The target is the CRISPR type III-A-associated protein Csm2 from a candidate-phylum bacterium, a small subunit of an RNA-guided defence complex. The binder is a nanobody. Structures and verdicts here alike came out of structure prediction; nothing was measured.

Target sequence: MITKIGFNAVEVQNAAAEYEKVELPKEYRELMDGISRIMSPFVDMSDMAIRGFIFRAIIEWQKRKNKKVAIVLDLSPQERQQMMKQGLDILQEMLAKILKTPSDKQKLQKAVDMAYSAYLHKLMPKKS

Starting nanobody: QVQLVESGGGLVQAGGSLRLSCAVSGRTSSVESMGWFRQAPGKEREFVAGIILSFDVYYVADSAKGRFTISRDNAKNSVYLQMDSLKPEDTALYYCAASDRFLFSGRSDPDKYDYWGQGTQVTVSS

Here is the predicted structure of the unmutated complex.
């Protein structure tokens, strides 16, 4: 029996509403859906809200890399893996700020680490 | 309602420059994406450049890459198209368009834009 991590309800609703307006290329949408499915068991928010926060984290990652290129098509396999590692770290930062229970920060970190491990195992291209 | 007014068009010699402006008024907070399109006589509207305002993400069509730059002025609720190294093929009626969606895809599809300006003519003589 696993209790999902709780977050500020207004912030969760805002992220979901923002993502409803987002038009992404198919490849990025599929990536967002995959990450959302991995995160869903750990967090008390809708899939739309999860995708909203993941989207914000990716955009913040691009800003930190001083990239003004669209999200699509410029990432090598190595850059995509870096984006996922660093993007999930940014996601953890963003979600930690809106925790209902601040002491859940360690549970959130474990959930993000598990999501990254599952991504490497299941979402990376097979045969290297 | 959102109103868009283009300005800055005119006649210029090949190799010259122009800067187009698009002033946005009305419910400006509902505008998430903007684009510049152009239409030459007998042709369909063609995407030139676009911007996703709150994220400062921008795109330029291949035909304009390296020559045109899109930018914004937050204080004036305005978007600009700087056009350099103009060619006669750039002669067209230029339109500003706006959408309430974040168009990371579909930005070149005119049907994704809900609001349009009346256009400003750009004529490039050889």
């Amino acid at each position: 029996m696993i209790t999902k991590i709780g977050f500020n309800a207004v912030e969760v609703q805002n992220a979901a509403a923002e993502y409803e307006k987002v038009e992404l290329p198919k490849e990025y949408r599929e990536l967002m859906d995959g990450i959302s499915r991995i995160m869903s068991p750990f967090v008390d928010m809708s899939d739309m809200a999860i995708r909203g926060f993941i989207f914000r984290a990716i955009i913040e990652w691009q800003k930190r890399k001083n990239k003004k290129v669209a999200i699509v098509l410029d990432l090598s396999p190595q850059e995509r893996q870096q984006m996922m590692k660093q993007g999930l770290d940014i996601l953890q930062e963003m979600l930690a700020k809106i925790l209902k229970t601040p002491s859940d920060k360690q549970k959130l970190q474990k959930a993000v680490d598990m999501a990254y491990s599952a991504y490497l195992h299941k979402l990376m291209p097979k045969k290297s | 309602q959102v109103q868009l007014v283009e300005s800055g068009g005119g006649l210029v010699q090949a190799g010259g420059s122009l800067r187009l402006s698009c002033a946005v008024s009305g419910r400006t907070s509902s505008v998430e994406s903007m684009g510049w399109f152009r239409q030459a006589p007998g042709k369909e509207r063609e995407f030139v450049a676009g911007i996703i305002l709150s994220f400062d993400v921008y795109y330029v069509a291949d035909s304009a890459k390296g020559r045109f730059t899109i930018s914004r002025d937050n204080a004036k609720n305005s978007v600009y198209l700087q056009m350099d190294s103009l060619k006669p093929e750039d002669t067209a009626l230029y339109y500003c368009a706006a959408s309430d969606r974040f168009l990371f895809s579909g930005r070149s599809d005119p049907d994704k834009y809900d609001y349009w300006g009346q256009g400003t003519q750009v004529t490039v003589s050889s």

Both chains are numbered sequentially as shown. In the starting model, the nanobody's CDR3 lay along the target's Glu18-Pro25 stretch. Phe102, Phe104 and Ser105 made backbone-to-backbone hydrogen bonds there, the first with Lys21 and Glu23, the others with Glu23. The Phe104 side chain sat among target Val22, Leu24, Phe55, Ile59 and Ile71. Arg101 and Lys112 paired with the negative charge of Glu23, and Glu32 in CDR1 paired with Lys21. In CDR2, the binder's own Phe55 met target Phe55 and Ile59, while Tyr58 lay against Lys68. Below, "the parent sequence" means the best design at that point.

The first variant was F102S + F104L. Phe102 had touched Glu18, Lys21 and Val22, and Phe104 had filled the greasy pocket. The modelled interaction came out about level with the parent sequence, which stayed in place. Ser102 kept its backbone hydrogen bonds but touched only Val22; Leu104 kept Leu24, Phe55 and Ile71. Lys112 lost its salt bridge with Glu23. The retained backbone pairing may have offset the smaller side chains.

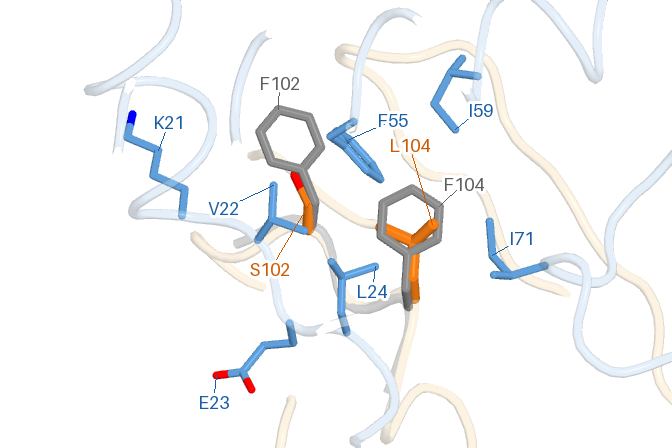
F102S and F104L beside target Lys21, Val22, Glu23, Leu24, Phe55, Ile59 and Ile71, with old side chains gray, new ones orange and target residues blue. Dashes in these pictures mark polar contacts in a single prediction; the description keeps to bonds found in a majority of the models.

Next came R101H + F104Y. Arg101 had bonded to the backbone of Glu20 and paired with Glu23, and Phe104 was the pocket residue. This variant scored far below the parent sequence, which was kept, and the binder could no longer be placed reliably. Histidine carries less positive charge than arginine at neutral pH, and tyrosine brings a polar hydroxyl to a greasy site; either could have contributed.

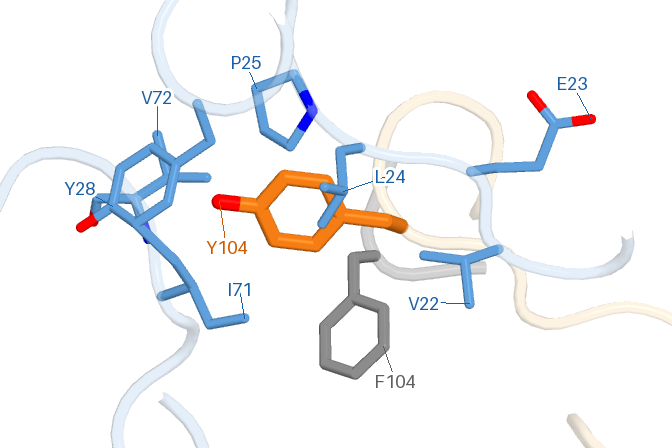
F104Y laid onto the earlier design's pose, near target Val22, Glu23, Leu24, Pro25, Tyr28, Ile71 and Val72.

R101Y + F102R removed the arginine facing Glu23 and put a new one at the neighbouring position, where Phe102 had touched Glu18, Lys21 and Val22. The prediction was much weaker, with no dependable placement, and neither edit was kept. The new positive charge may have sat poorly near Lys21, though the pair cannot be separated.

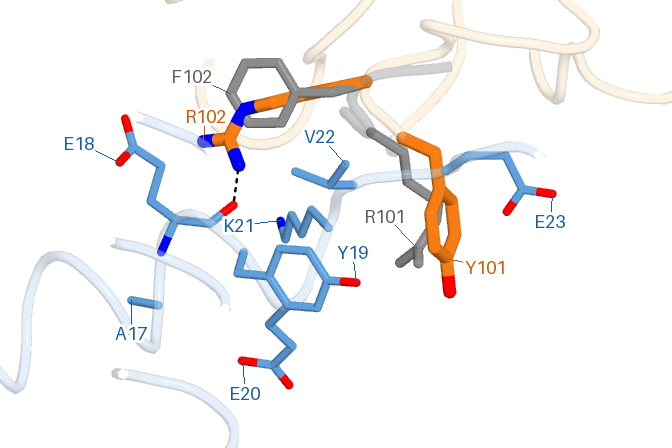
R101Y and F102R near target Ala17, Glu18, Tyr19, Glu20, Lys21, Val22 and Glu23.

Y58F + L103F changed two residues with modest roles: Tyr58 lay against Lys68, and Leu103 touched Glu23. The modelled interaction became far weaker, the pose was lost, and the parent sequence stood. Both edits look mild, and the earlier contacts do not explain so large a drop.

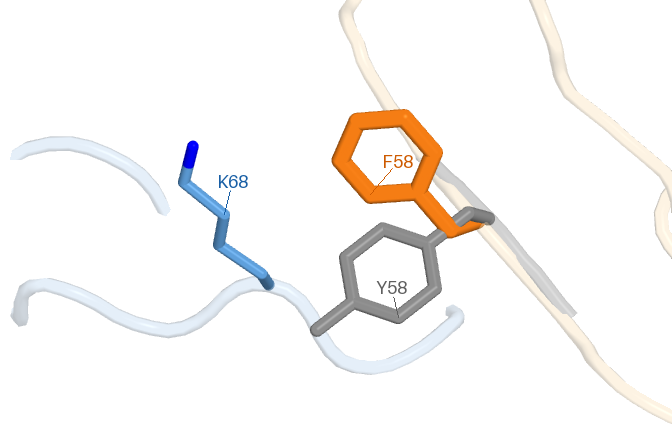
Y58F laid onto the earlier design's pose, beside target Lys68.

F55W + Y58L altered CDR2 alone, where Phe55 met target Phe55 and Ile59 and Tyr58 met Lys68. It scored far below the parent sequence, again without a trustworthy pose, and was dropped. Tryptophan may have been too bulky, or leucine a poor swap for the aromatic ring near Lys68; the paired result does not say which.

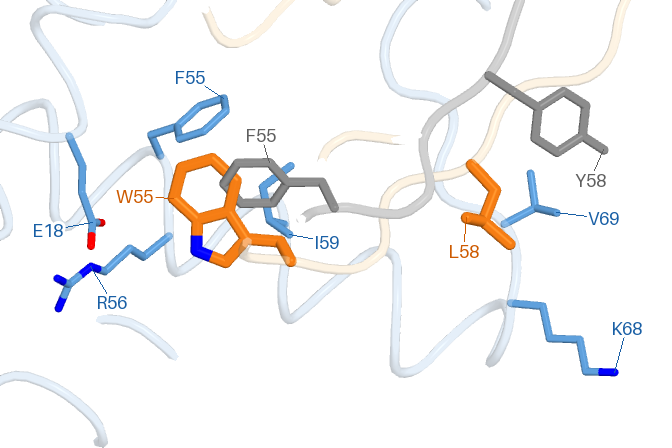
F55W and Y58L near target Glu18, Phe55, Arg56, Ile59, Lys68 and Val69.

F55Q + Y58F + R101Y + F104L touched four contact residues at once: the two CDR2 aromatics, the arginine paired with Glu23, and the pocket phenylalanine. The result was far weaker, the binder had no settled position, and the parent sequence remained. Losing the charge at 101 and putting polar glutamine against greasy residues are plausible causes, but none can be singled out.

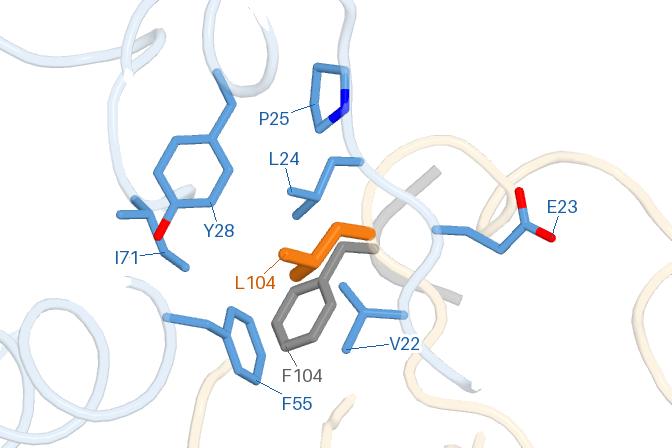
F104L near target Val22, Glu23, Leu24, Pro25, Tyr28, Phe55 and Ile71.

F55V + F104H shortened the CDR2 side chain that met target Phe55 and Ile59, and replaced the pocket phenylalanine with histidine. The modelled interaction weakened greatly and the pose dissolved, so the parent sequence was unchanged. Polar histidine probably suited the greasy pocket poorly, although Val55 changed alongside it.

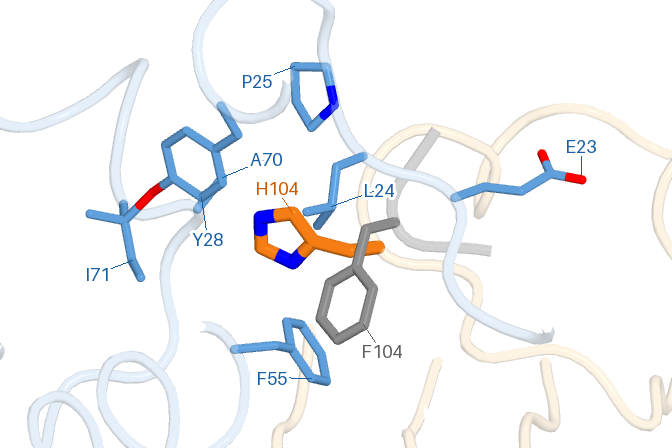
F104H near target Glu23, Leu24, Pro25, Tyr28, Phe55, Ala70 and Ile71.

F55V + F102Y used the same valine, now with tyrosine in place of the Phe102 that touched Glu18, Lys21 and Val22. This variant scored above the parent sequence, and both edits were carried forward. Val55 kept only Ile59, while Tyr102 gained a hydrogen bond to Glu18 and contact with target Phe55. Glu32 lost its salt bridge with Lys21. The tyrosine hydroxyl is a likely source of the gain, though the edits were not tested apart. Val55 was evidently tolerable in this setting, which makes His104 the likelier culprit in the previous variant.

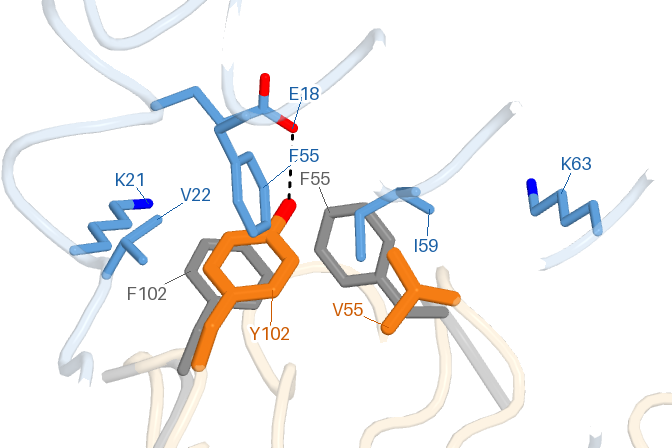
F55V and F102Y near target Glu18, Lys21, Val22, Phe55, Ile59 and Lys63.

E32D + V55Y + Y102M + D114L followed. In the parent sequence, Glu32 and Asp114 had no steady target contact, Val55 touched Ile59, and Tyr102 held Glu18. The prediction improved again, and all four edits were kept. Asp32 formed a salt bridge with Lys21, and Tyr55 bonded to Glu18 while covering target Phe55 and Ile59. Met102 kept its backbone bonds and touched Val22; Leu114 still met nothing. The tyrosine's reach to both polar and greasy neighbours may have helped, but the credit is shared.

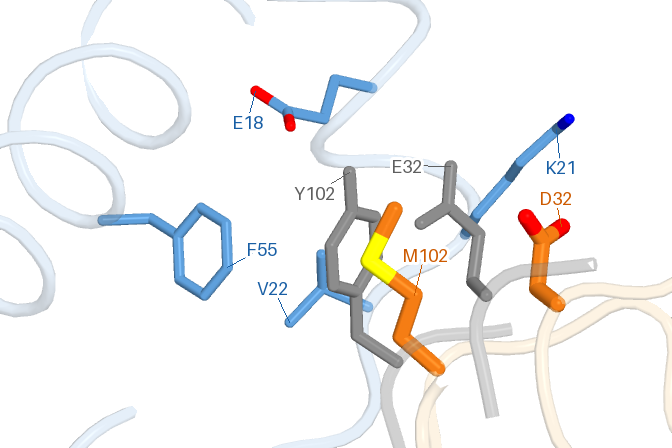
E32D and Y102M near target Glu18, Lys21, Val22 and Phe55.

S54K was a single edit, at a CDR2 serine with no steady target contact. The modelled interaction grew stronger, and Lys54 joined the parent sequence. It formed a salt bridge with Glu18, while Tyr55 and Met102 also came into contact with that residue. Opposite charges probably account for the gain, even with the like charge of Arg56 close by.

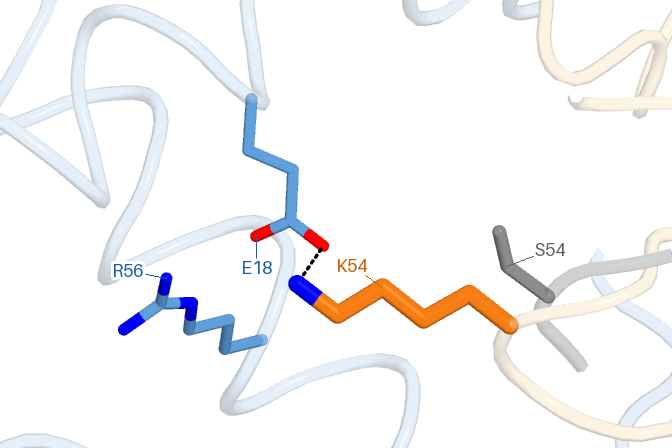
S54K near target Glu18 and Arg56.

Y58W + R101D enlarged the aromatic residue against Lys68 and reversed the charge of the arginine that served Glu20 and Glu23. It scored far below the parent sequence, had no reliable pose, and was set aside. An aspartate facing Glu23 would be expected to repel it, though Trp58 may have added to the damage.

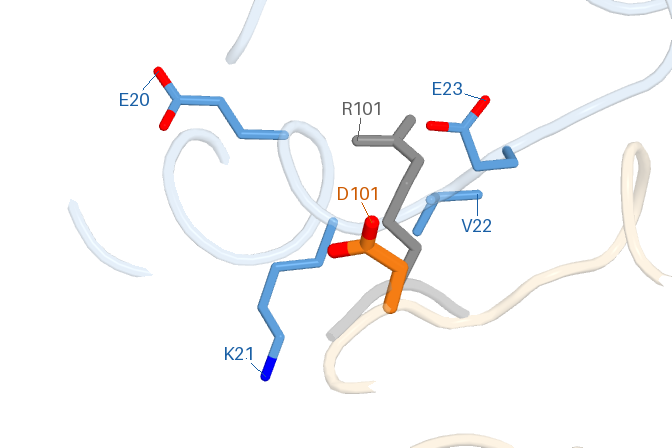
R101D near target Glu20, Lys21, Val22 and Glu23.

K54N + Y55D removed the lysine paired with Glu18 and the tyrosine that bonded to Glu18 and covered target Phe55 and Ile59. The modelled interaction was far weaker, and the parent sequence held. Asn54 made no steady contact, Asp55 only grazed Ile59 and Lys63, and Met102 drew away from Glu18. A small, charged aspartate cannot replace tyrosine's aromatic surface, and the lysine's charge was gone too.

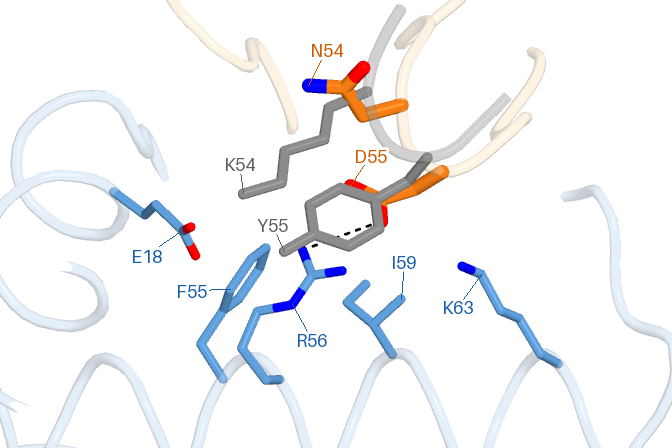
K54N and Y55D near target Glu18, Phe55, Arg56, Ile59 and Lys63.

Y55I + L103P + S105I + R107W changed that same tyrosine, the leucine touching Glu23, the serine beside Leu24 and Pro25, and an arginine without steady contact. The outcome was far worse, with the binding position lost, and nothing was retained. Proline may have stiffened CDR3 unhelpfully, but with four edits that is only one possibility.

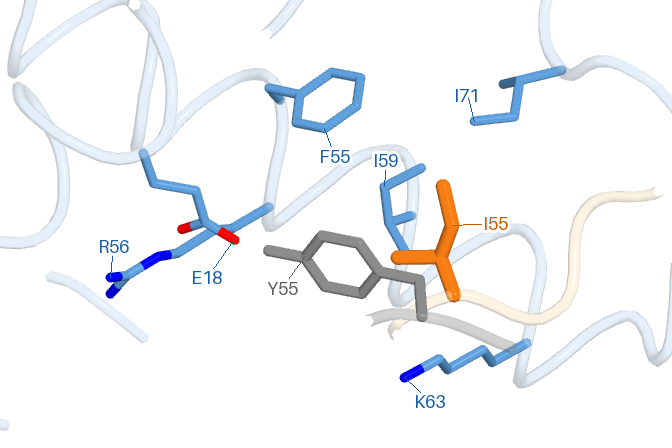
Y55I near target Glu18, Phe55, Arg56, Ile59, Lys63 and Ile71.

D32Q + Y55N + L103E + F104V altered the aspartate paired with Lys21, the Glu18-bonding tyrosine, the leucine at Glu23 and the pocket phenylalanine. It fell far below the parent sequence, without a credible pose, and was rejected. Glu103 put negative charge near Glu23, a plausible cost among several.

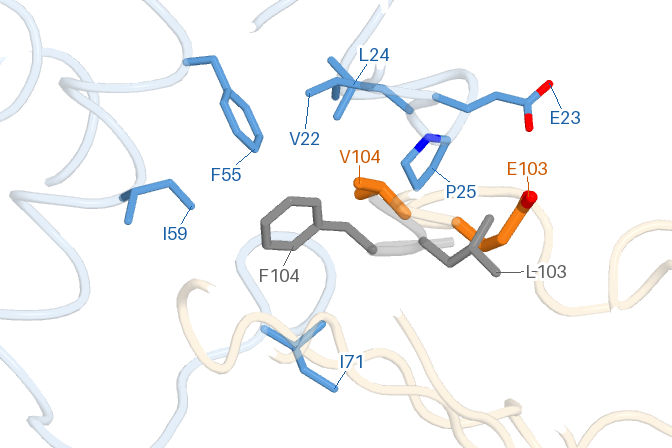
L103E and F104V near target Val22, Glu23, Leu24, Pro25, Phe55, Ile59 and Ile71.

F104V was then tried alone, trimming the side chain that met Val22, Leu24, Phe55, Ile59 and Ile71. The modelled interaction was plainly weaker, and Phe104 stayed. Val104 kept its backbone bond with Glu23 but touched only Leu24 and Phe55. New backbone hydrogen bonds from Tyr55 to Lys63 and between Tyr58 and Ala70 did not make up the difference. Valine was probably too small to fill the pocket.

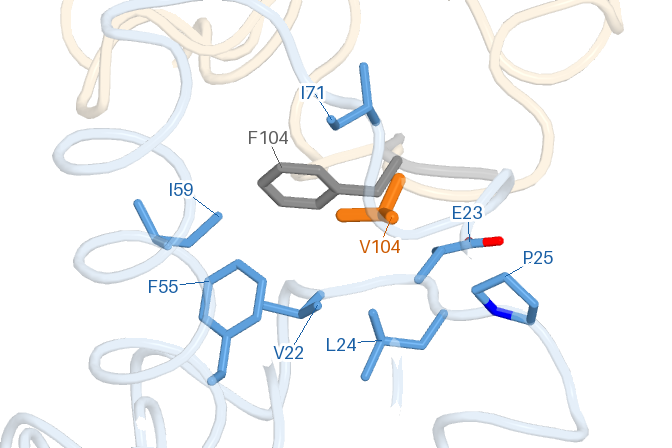
F104V near target Val22, Glu23, Leu24, Pro25, Phe55, Ile59 and Ile71.

S105V, also alone, replaced the serine that bonded through its backbone to Glu23 and rested on Leu24 and Pro25. It scored below the parent sequence, so Ser105 remained. Val105 kept all those contacts and added Glu23, so the contacts do not explain the loss.

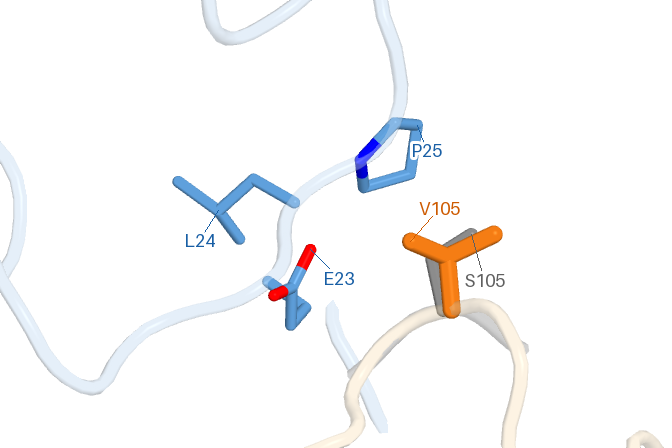
S105V near target Glu23, Leu24 and Pro25.

The best design overall was therefore the S54K variant, which carries E32D, S54K, F55Y, F102M and D114L relative to the start. Its prediction was far better than the starting design's, with moderate confidence in the interface.

Final nanobody: QVQLVESGGGLVQAGGSLRLSCAVSGRTSSVDSMGWFRQAPGKEREFVAGIILKYDVYYVADSAKGRFTISRDNAKNSVYLQMDSLKPEDTALYYCAASDRMLFSGRSDPDKYLYWGQGTQVTVSS

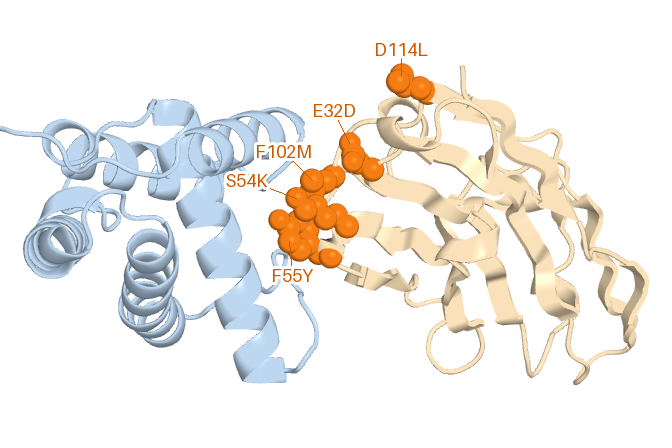
The whole final complex, target pale blue and nanobody pale orange, with the side chains that differ from the start as orange spheres.

For this target, the predictions favor a CDR3 strand that pairs backbone to backbone with Lys21 and Glu23, anchored by a large, greasy side chain at 104. Phenylalanine is the safest choice there: valine alone was weaker, leucine held level only alongside F102S, and tyrosine and histidine appeared only in failed combinations. Position 102 is more forgiving, with tyrosine and methionine both found in improved variants, but arginine is best avoided near Lys21.

Around Glu18, the predictions favor lysine at 54, the best-isolated gain, and tyrosine at 55, which offers both a hydrogen bond and an aromatic face. A short acid at 32 suits Lys21. Arginine at 101 looks worth keeping opposite Glu23, since every variant that replaced it collapsed, though always with other edits. The same caution covers Tyr58 and Leu103. Ser105 is better left alone, for reasons the contacts do not show.